# Nanobody substitutions against a JAB domain-containing protein

The target is a JAB domain-containing protein from Bacillota, or possibly one domain of it. Its site comprises a helix, the loop leading into it, and neighbouring strands.

Target sequence: MIIDIGNKKIKINNDTLIPIYDYRQIRPNDCEAGGMLIGSIIRNSNDIVIEDLTLPIKEDIRSRVKYVRSEKHNELLEQKWIESQYTKMYFGEWHTHPQNNPFPSSQDIINWMNLMKKSKTEAEILVFLIAGNSSFKVWIGDRKRKTIHQIYGGDYSEFKMVR

The binder is a 125-residue nanobody with this starting sequence: QVQLVESGGGSVQAGGSLRLSCAASGNISKDMFIGWFRQGPGKEREGVASIYTEDPFEYYTDSVKGRFTISQDNAKNTIYLQMNSLKPEDTAMYFCAGRDAGKNSLSTASNYDYWGRGTQVTVSS

The two are predicted to dock like this:
Amino acid sequence: MIIDIGNKKIKINNDTLIPIYDYRQIRPNDCEAGGMLIGSIIRNSNDIVIEDLTLPIKEDIRSRVKYVRSEKHNELLEQKWIESQYTKMYFGEWHTHPQNNPFPSSQDIINWMNLMKKSKTEAEILVFLIAGNSSFKVWIGDRKRKTIHQIYGGDYSEFKMVR
Amino acid sequence: QVQLVESGGGSVQAGGSLRLSCAASGNISKDMFIGWFRQGPGKEREGVASIYTEDPFEYYTDSVKGRFTISQDNAKNTIYLQMNSLKPEDTAMYFCAGRDAGKNSLSTASNYDYWGRGTQVTVSS
């Protein structure tokens, strides 16, 4: 998918997002899942490409209504950075909600604000994805302006159709 | 207890601008969201924008596509909604609303505890 945010475009490779579909909280006991969104900046346009992600690991804290990403994901990120010859970098977070159509909680917004303040990435824009059971939504955070905007909403037919 | 009073509504032609104000008073906690909802004719009340009062990050829904800006005057406890490039579909009663932080959806009206009386915005074609 390609999202125009005015002064640049964000491309999210739909094949990249396919693993998130399997982490949906369809059953009553399914725990929240999450990870990092990983990508690169296109040199000439400064467009963002989300092309990789990290997936839940055993060190994560997971319950029906809570996901806390372990710092061990930084080791996964470093590995992807080296393998990409130092081009892939942290661009934000994904997680699941047990609702069909997801909306961020106030705690999600506070967590995203903290990530925007504290993340050691060159990215000026962070990307946030929440996967509900029927649909997913995407937000951006502008670190300089201190703003969070919902920029996209879709359903999982898009993952299948964009192979 | 928090009290919220809106002002700045009115009538405007399509393409025009309005600025709404929300005066917040009372026991405003550090850990509070204050924002704007709107309700058009025959529609459900929908979230527009919110600001976190402790660290004033701005949150926007997709409903206004970057045409609106929320801001805060910390010295006066006033929250503004600058509305630009107004369209007839922006016609609604606009409500200032407040809530404490929590796990519930930020965009769901029933999760807000404090409400103003609303201010009418009418955009004619």

Nothing here is measured; every structure and outcome is computed. Numbering is sequential along each chain, with no antibody scheme.

Initially, the binder's CDR2 runs alongside target strand residues K146 to I148, its F33 and Y52 rest on the helix, and CDR3 meets the target from F103 to Q107. Each mutant is made from the incumbent, the best design so far, and compared with it.

## 1. G102->A

Is G102->A favourable or unfavourable for binding?

Strongly unfavourable, the prediction says. In CDR3, G102 makes backbone hydrogen bonds to target S106 and Q107. The mutant cannot be placed reliably, so its contacts are unknown. This close approach may require glycine's small size or unusual backbone angles.

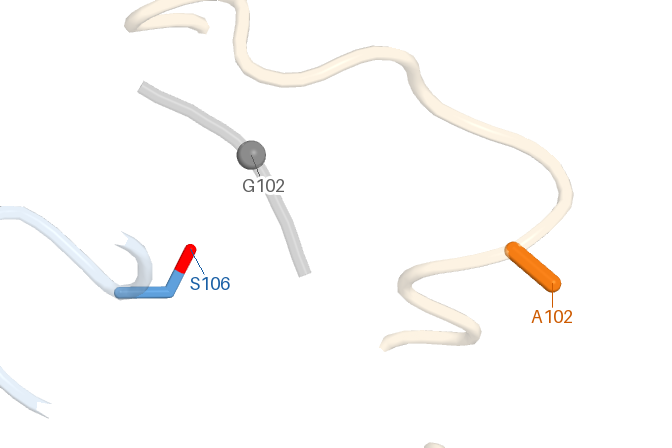
G102->A laid onto the earlier pose, with the old side chain gray, the new one orange and target S106 blue. These views use one predicted model apiece and draw its polar contacts as dashes; the text follows the consensus of the predictions, so the two can differ.

## 2. L106->I

Would the L106->I mutant bind more weakly than the incumbent, or more strongly?

More strongly, by prediction, and it becomes the incumbent. This CDR3 residue keeps its backbone hydrogen bond to target P104 and its contact with S106, and now also packs against P104 and I109. Isoleucine branches nearer the backbone, which may suit this nonpolar patch. Binder R99 also gains a hydrogen bond to target S106.

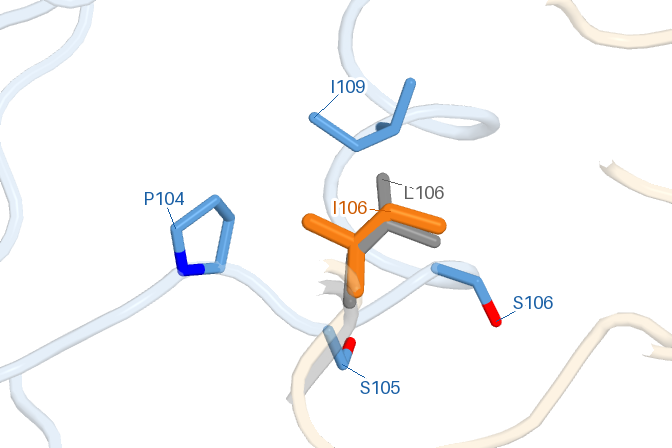
L106->I with target P104, S105, S106 and I109.

## 3. Y52->W

Does binding get worse or better with Y52->W?

Far worse in the model, so tyrosine stays. In CDR2, Y52 lies against target helix residues I110 and M113. With tryptophan, no trustworthy arrangement of the complex emerges; perhaps the larger ring does not fit.

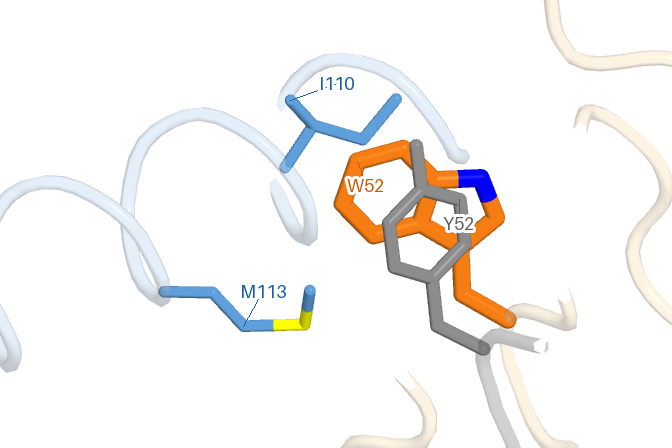
Y52->W with target I110 and M113.

## 4. E58->M

Does the nanobody bind better with E58->M?

No, predicted binding is about the same, and the incumbent stands. Either residue at this CDR2 position makes backbone hydrogen bonds to target K146 and I148 and touches T147. Such pairing uses main-chain atoms, which may explain the tolerance.

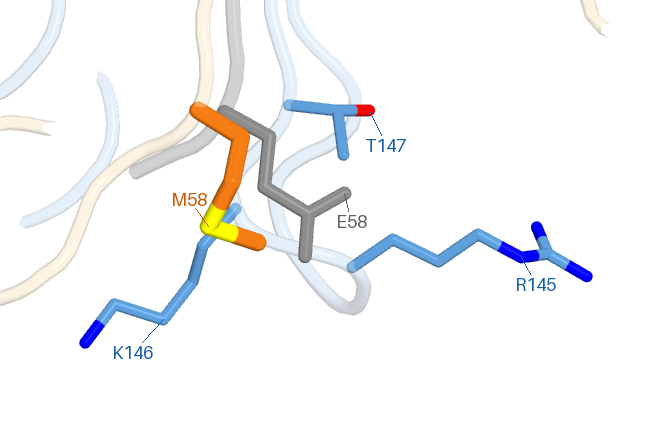
E58->M with target R145, K146 and T147.

## 5. F57->V

What effect does F57->V have on affinity?

Predicted affinity increases, and the substitution is kept. In CDR2, F57 touches target M113, M116, K117 and K146, whereas valine touches M113 and I148. A compact, branched side chain may sit better between helix and strand, and valine generally favours an extended backbone.

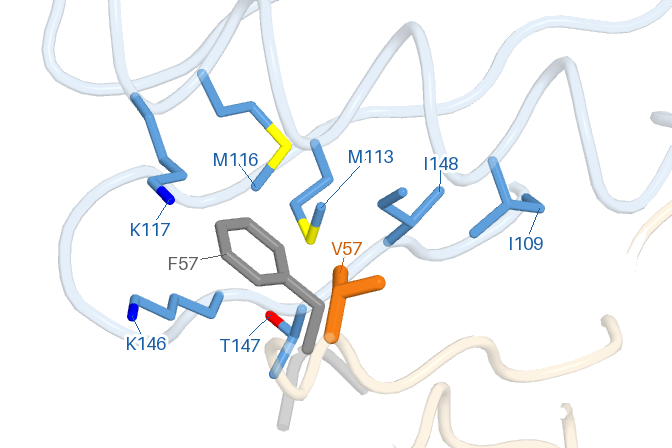
F57->V with target I109, M113, M116, K117 and K146 to I148.

## 6. E58->M beside V57

With binder V57 in place, does E58->M raise, lower or preserve binding?

It raises predicted binding and joins the incumbent. The backbone bonds and the contact with target T147 persist, while methionine adds packing against K146, plausibly along the lysine's hydrocarbon stem. The same substitution is neutral beside F57, so its value appears to depend on its neighbour.

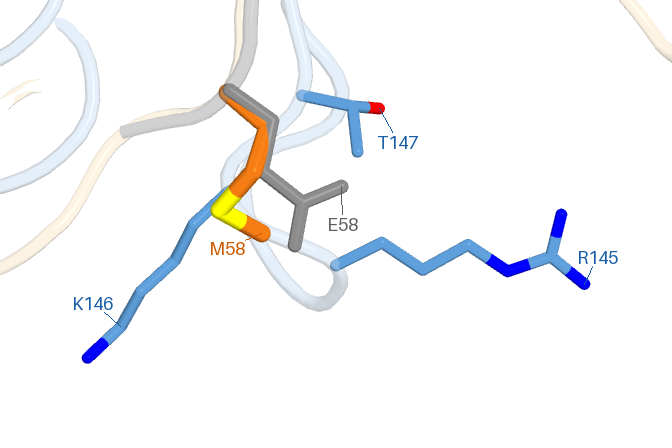
E58->M with target R145, K146 and T147.

## 7. A101->P and K103->D

Are A101->P and K103->D together favourable or unfavourable?

Favourable for modelled binding, and both CDR3 substitutions carry forward. Binder A101 only grazes target S106 and I110, while proline settles against I110. Position 103 stays peripheral, brushing target V65 and S105 before, and S105 and Q107 after. Proline may stiffen the loop, and aspartate may suit the helix's partially positive amino end, but neither is tested alone.

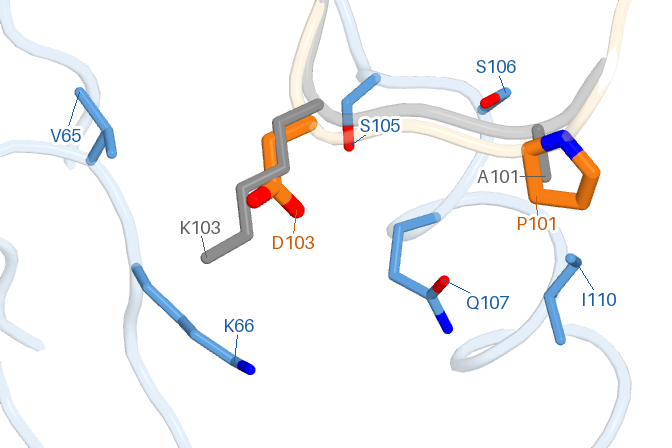
A101->P and K103->D with target V65, K66, S105, S106, Q107 and I110.

## 8. Y59->F and P101->L

Would a mutant with Y59->F and P101->L bind more weakly or more strongly?

Much more weakly, as computed, and neither is kept. In CDR2, phenylalanine retains tyrosine's packing against target P104, I109, W139 and I148 but, lacking the hydroxyl, loses the hydrogen bond to W139. Leucine keeps target I110 and adds S106, yet gives up proline's rigidity. Either substitution, or both, could be responsible.

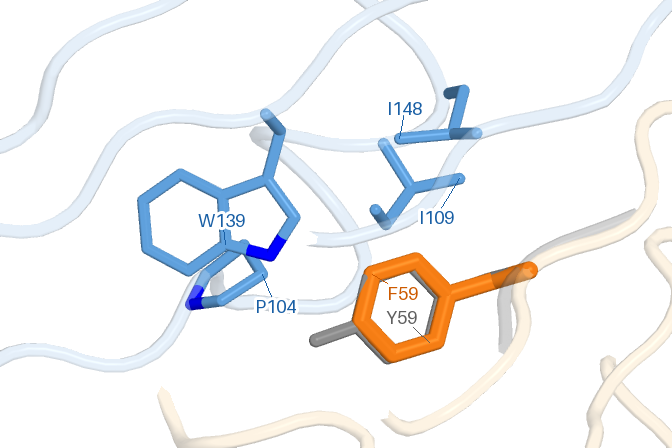
Y59->F with target P104, I109, W139 and I148.

## 9. D100->E

Can you tell whether binding gets worse or better with D100->E?

Most likely neither, according to the model, so D100 stays. Both acids only skim target S106 from CDR3, so extra length probably offers little. Elsewhere, binder I106 gains contact with target I109 in this comparison, while binder K65 loses target H149.

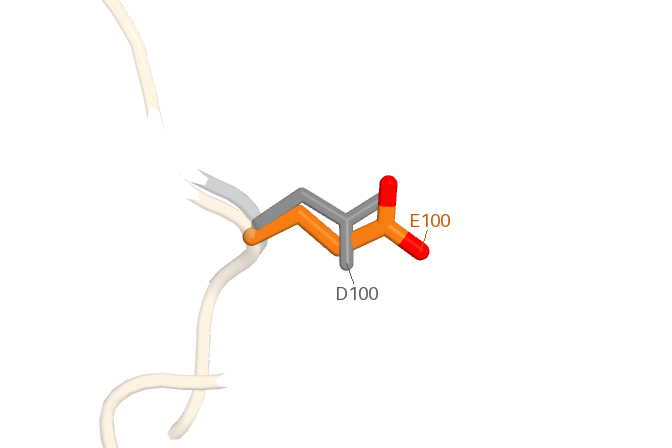
D100->E, with no target residue near enough to draw.

## 10. G102->Y

Does the nanobody bind better with G102->Y?

No, predicted binding is far worse, and glycine remains. Tyrosine keeps the backbone bond to target S106 but loses that to Q107. Binder P101 and D103 gain hydrogen bonds to target Q107 and S105, respectively, but packing against target I110, P104 and H149 is reduced. Since alanine also fares badly, the loop's shape probably depends on glycine.

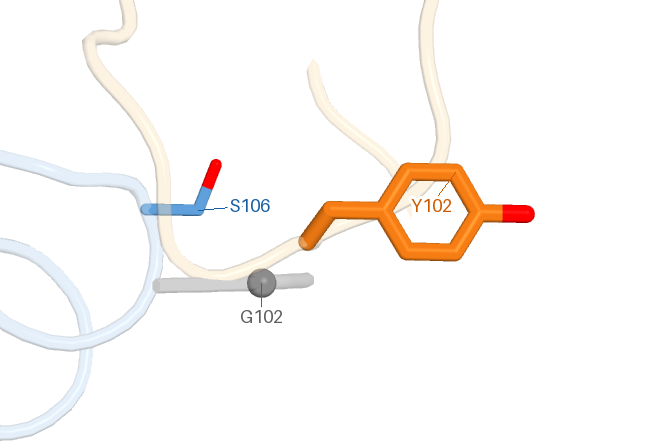
G102->Y with target S106.

## 11. Y59->V

How does Y59->V affect affinity?

Expected affinity decreases, and the incumbent stands. Valine still touches target I109 and I148 but no longer reaches P104 or W139, and the hydrogen bond to W139 disappears. Binder Y60 gains a backbone bond to target Q150, while binder K65 loses H149. Both replacements for Y59 remove its hydroxyl, suggesting, without proving, that this group matters.

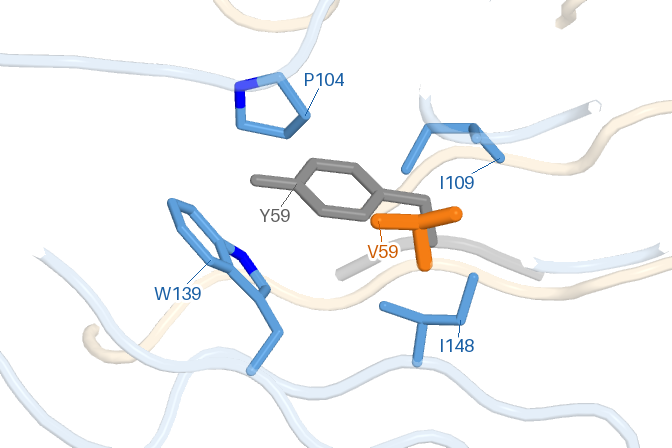
Y59->V with target P104, I109, W139 and I148.

## 12. R99->K and D100->Y

Do R99->K and D100->Y raise, lower or preserve binding?

They preserve predicted binding and are not adopted. In CDR3, lysine donates a hydrogen bond to target S106 as arginine does, and tyrosine, like aspartate, hardly reaches that serine. Binder I106 gains contact with target I109, to no evident benefit. Position 100 seems tolerant, though opposing effects could cancel.

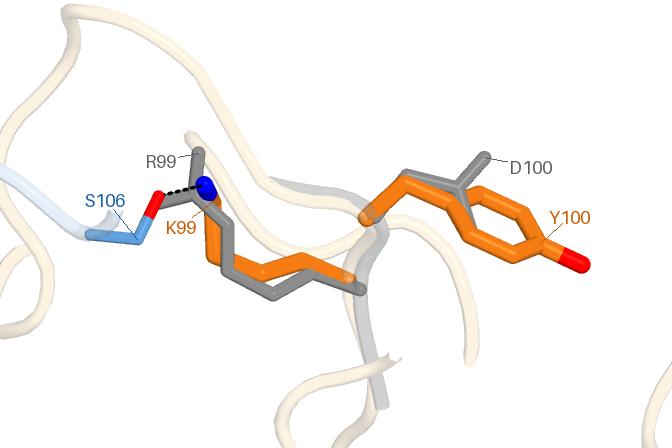
R99->K and D100->Y with target S106.

## 13. F33->W and R99->Y

Is combining F33->W with R99->Y favourable or unfavourable?

Very unfavourable for computed binding, so both are dropped. In CDR1, F33 covers target S106, I109 and I110; tryptophan gains a hydrogen bond to S106 but loses I110. Binder Y99 lacks arginine's bond to S106, and G102 loses its own. Packing against target P104 and H149 also diminishes. The bulky rings may displace CDR3, but their effects cannot be separated.

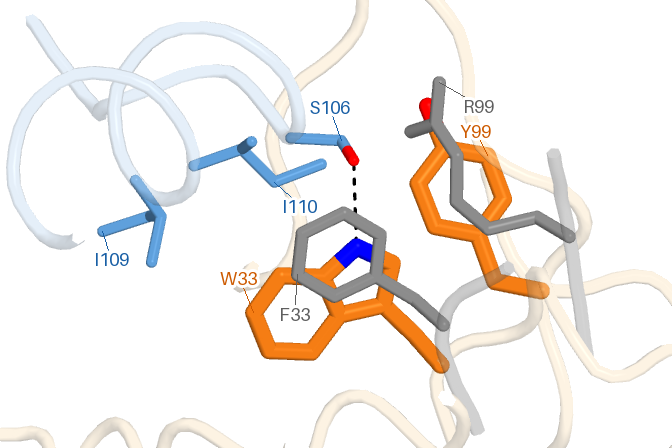
F33->W and R99->Y with target S106, I109 and I110.

## 14. D55->I

Would the D55->I mutant bind more weakly or more strongly?

Far more weakly, the model predicts, and it is discarded. In CDR2, D55 touches target M113 and forms a salt bridge with K117. Isoleucine keeps M113 but trades K117 for K146, T147 and I148. The strand pairing shifts too: binder P56 gains a backbone bond to target I148, while binder M58 loses its bond to K146. The charge pair may hold CDR2 in register.

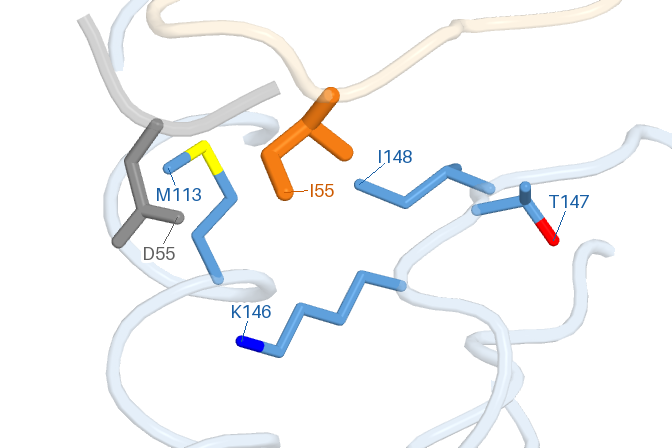
D55->I, with the old binder laid onto the new pose, beside target M113, K146, T147 and I148.

## 15. F33->Y and R99->K

Does binding get worse or better with F33->Y and R99->K?

Worse, by prediction, so the incumbent stays. Tyrosine keeps target S106 and I109 but loses I110, while lysine retains the bond to S106. Binder N104 loses its backbone bond to S106, although binder I106 and S107 gain packing. Because R99->K also appears in a neutral mutant, tyrosine's added hydroxyl is the likelier cause, though it is not isolated.

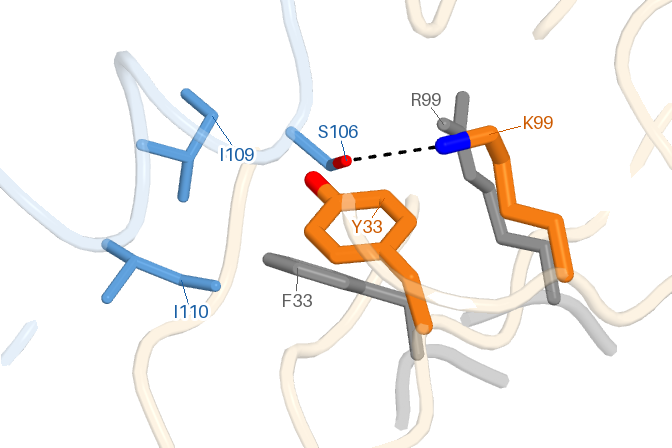
F33->Y and R99->K with target S106, I109 and I110.

## 16. D55->E and S107->E

Do D55->E and S107->E raise, lower or preserve binding?

They raise predicted binding, and both are kept. Binder E55 maintains the salt bridge to target K117 and the contact with M113, perhaps at a more comfortable reach. In CDR3, E107 rests against target F103, whereas the incumbent's serine has no consistent partner. Either substitution could supply the gain.

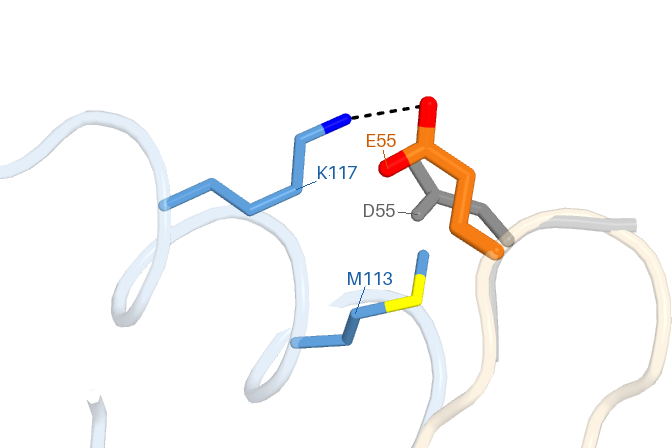
D55->E with target M113 and K117.

## What this target wants from a binder

The best design overall is mutant 16: QVQLVESGGGSVQAGGSLRLSCAASGNISKDMFIGWFRQGPGKEREGVASIYTEEPVMYYTDSVKGRFTISQDNAKNTIYLQMNSLKPEDTAMYFCAGRDPGDNSIETASNYDYWGRGTQVTVSS

It carries D55->E, F57->V, E58->M, A101->P, K103->D, L106->I and S107->E. Its predicted binding is far better than the starting design's, and its interface is modelled with confidence.

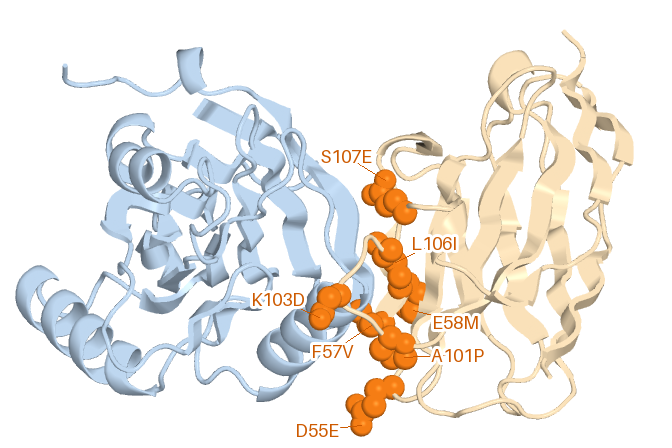
The final complex, with the target pale blue, the binder pale orange and substituted side chains as orange spheres.

Along the target strand, the predictions favour backbone pairing through binder positions 58 and 60, with compact valine at 57 and methionine beside it. They favour tyrosine at 59, packed between helix and strands and bonded to target W139, and an acid at 55 facing target K117.

Against the helix and its preceding loop, they favour binder F33 and Y52, a long hydrogen-bond donor at 99, glycine at 102, a backbone bond from N104 and isoleucine at 106. Binder P101 with D103, and E55 with E107, are supported only as pairs, while position 100 looks permissive.

The predictions argue against adding a side chain at 102, putting a hydrophobic residue at 55, shrinking Y59, or enlarging Y52 and probably F33.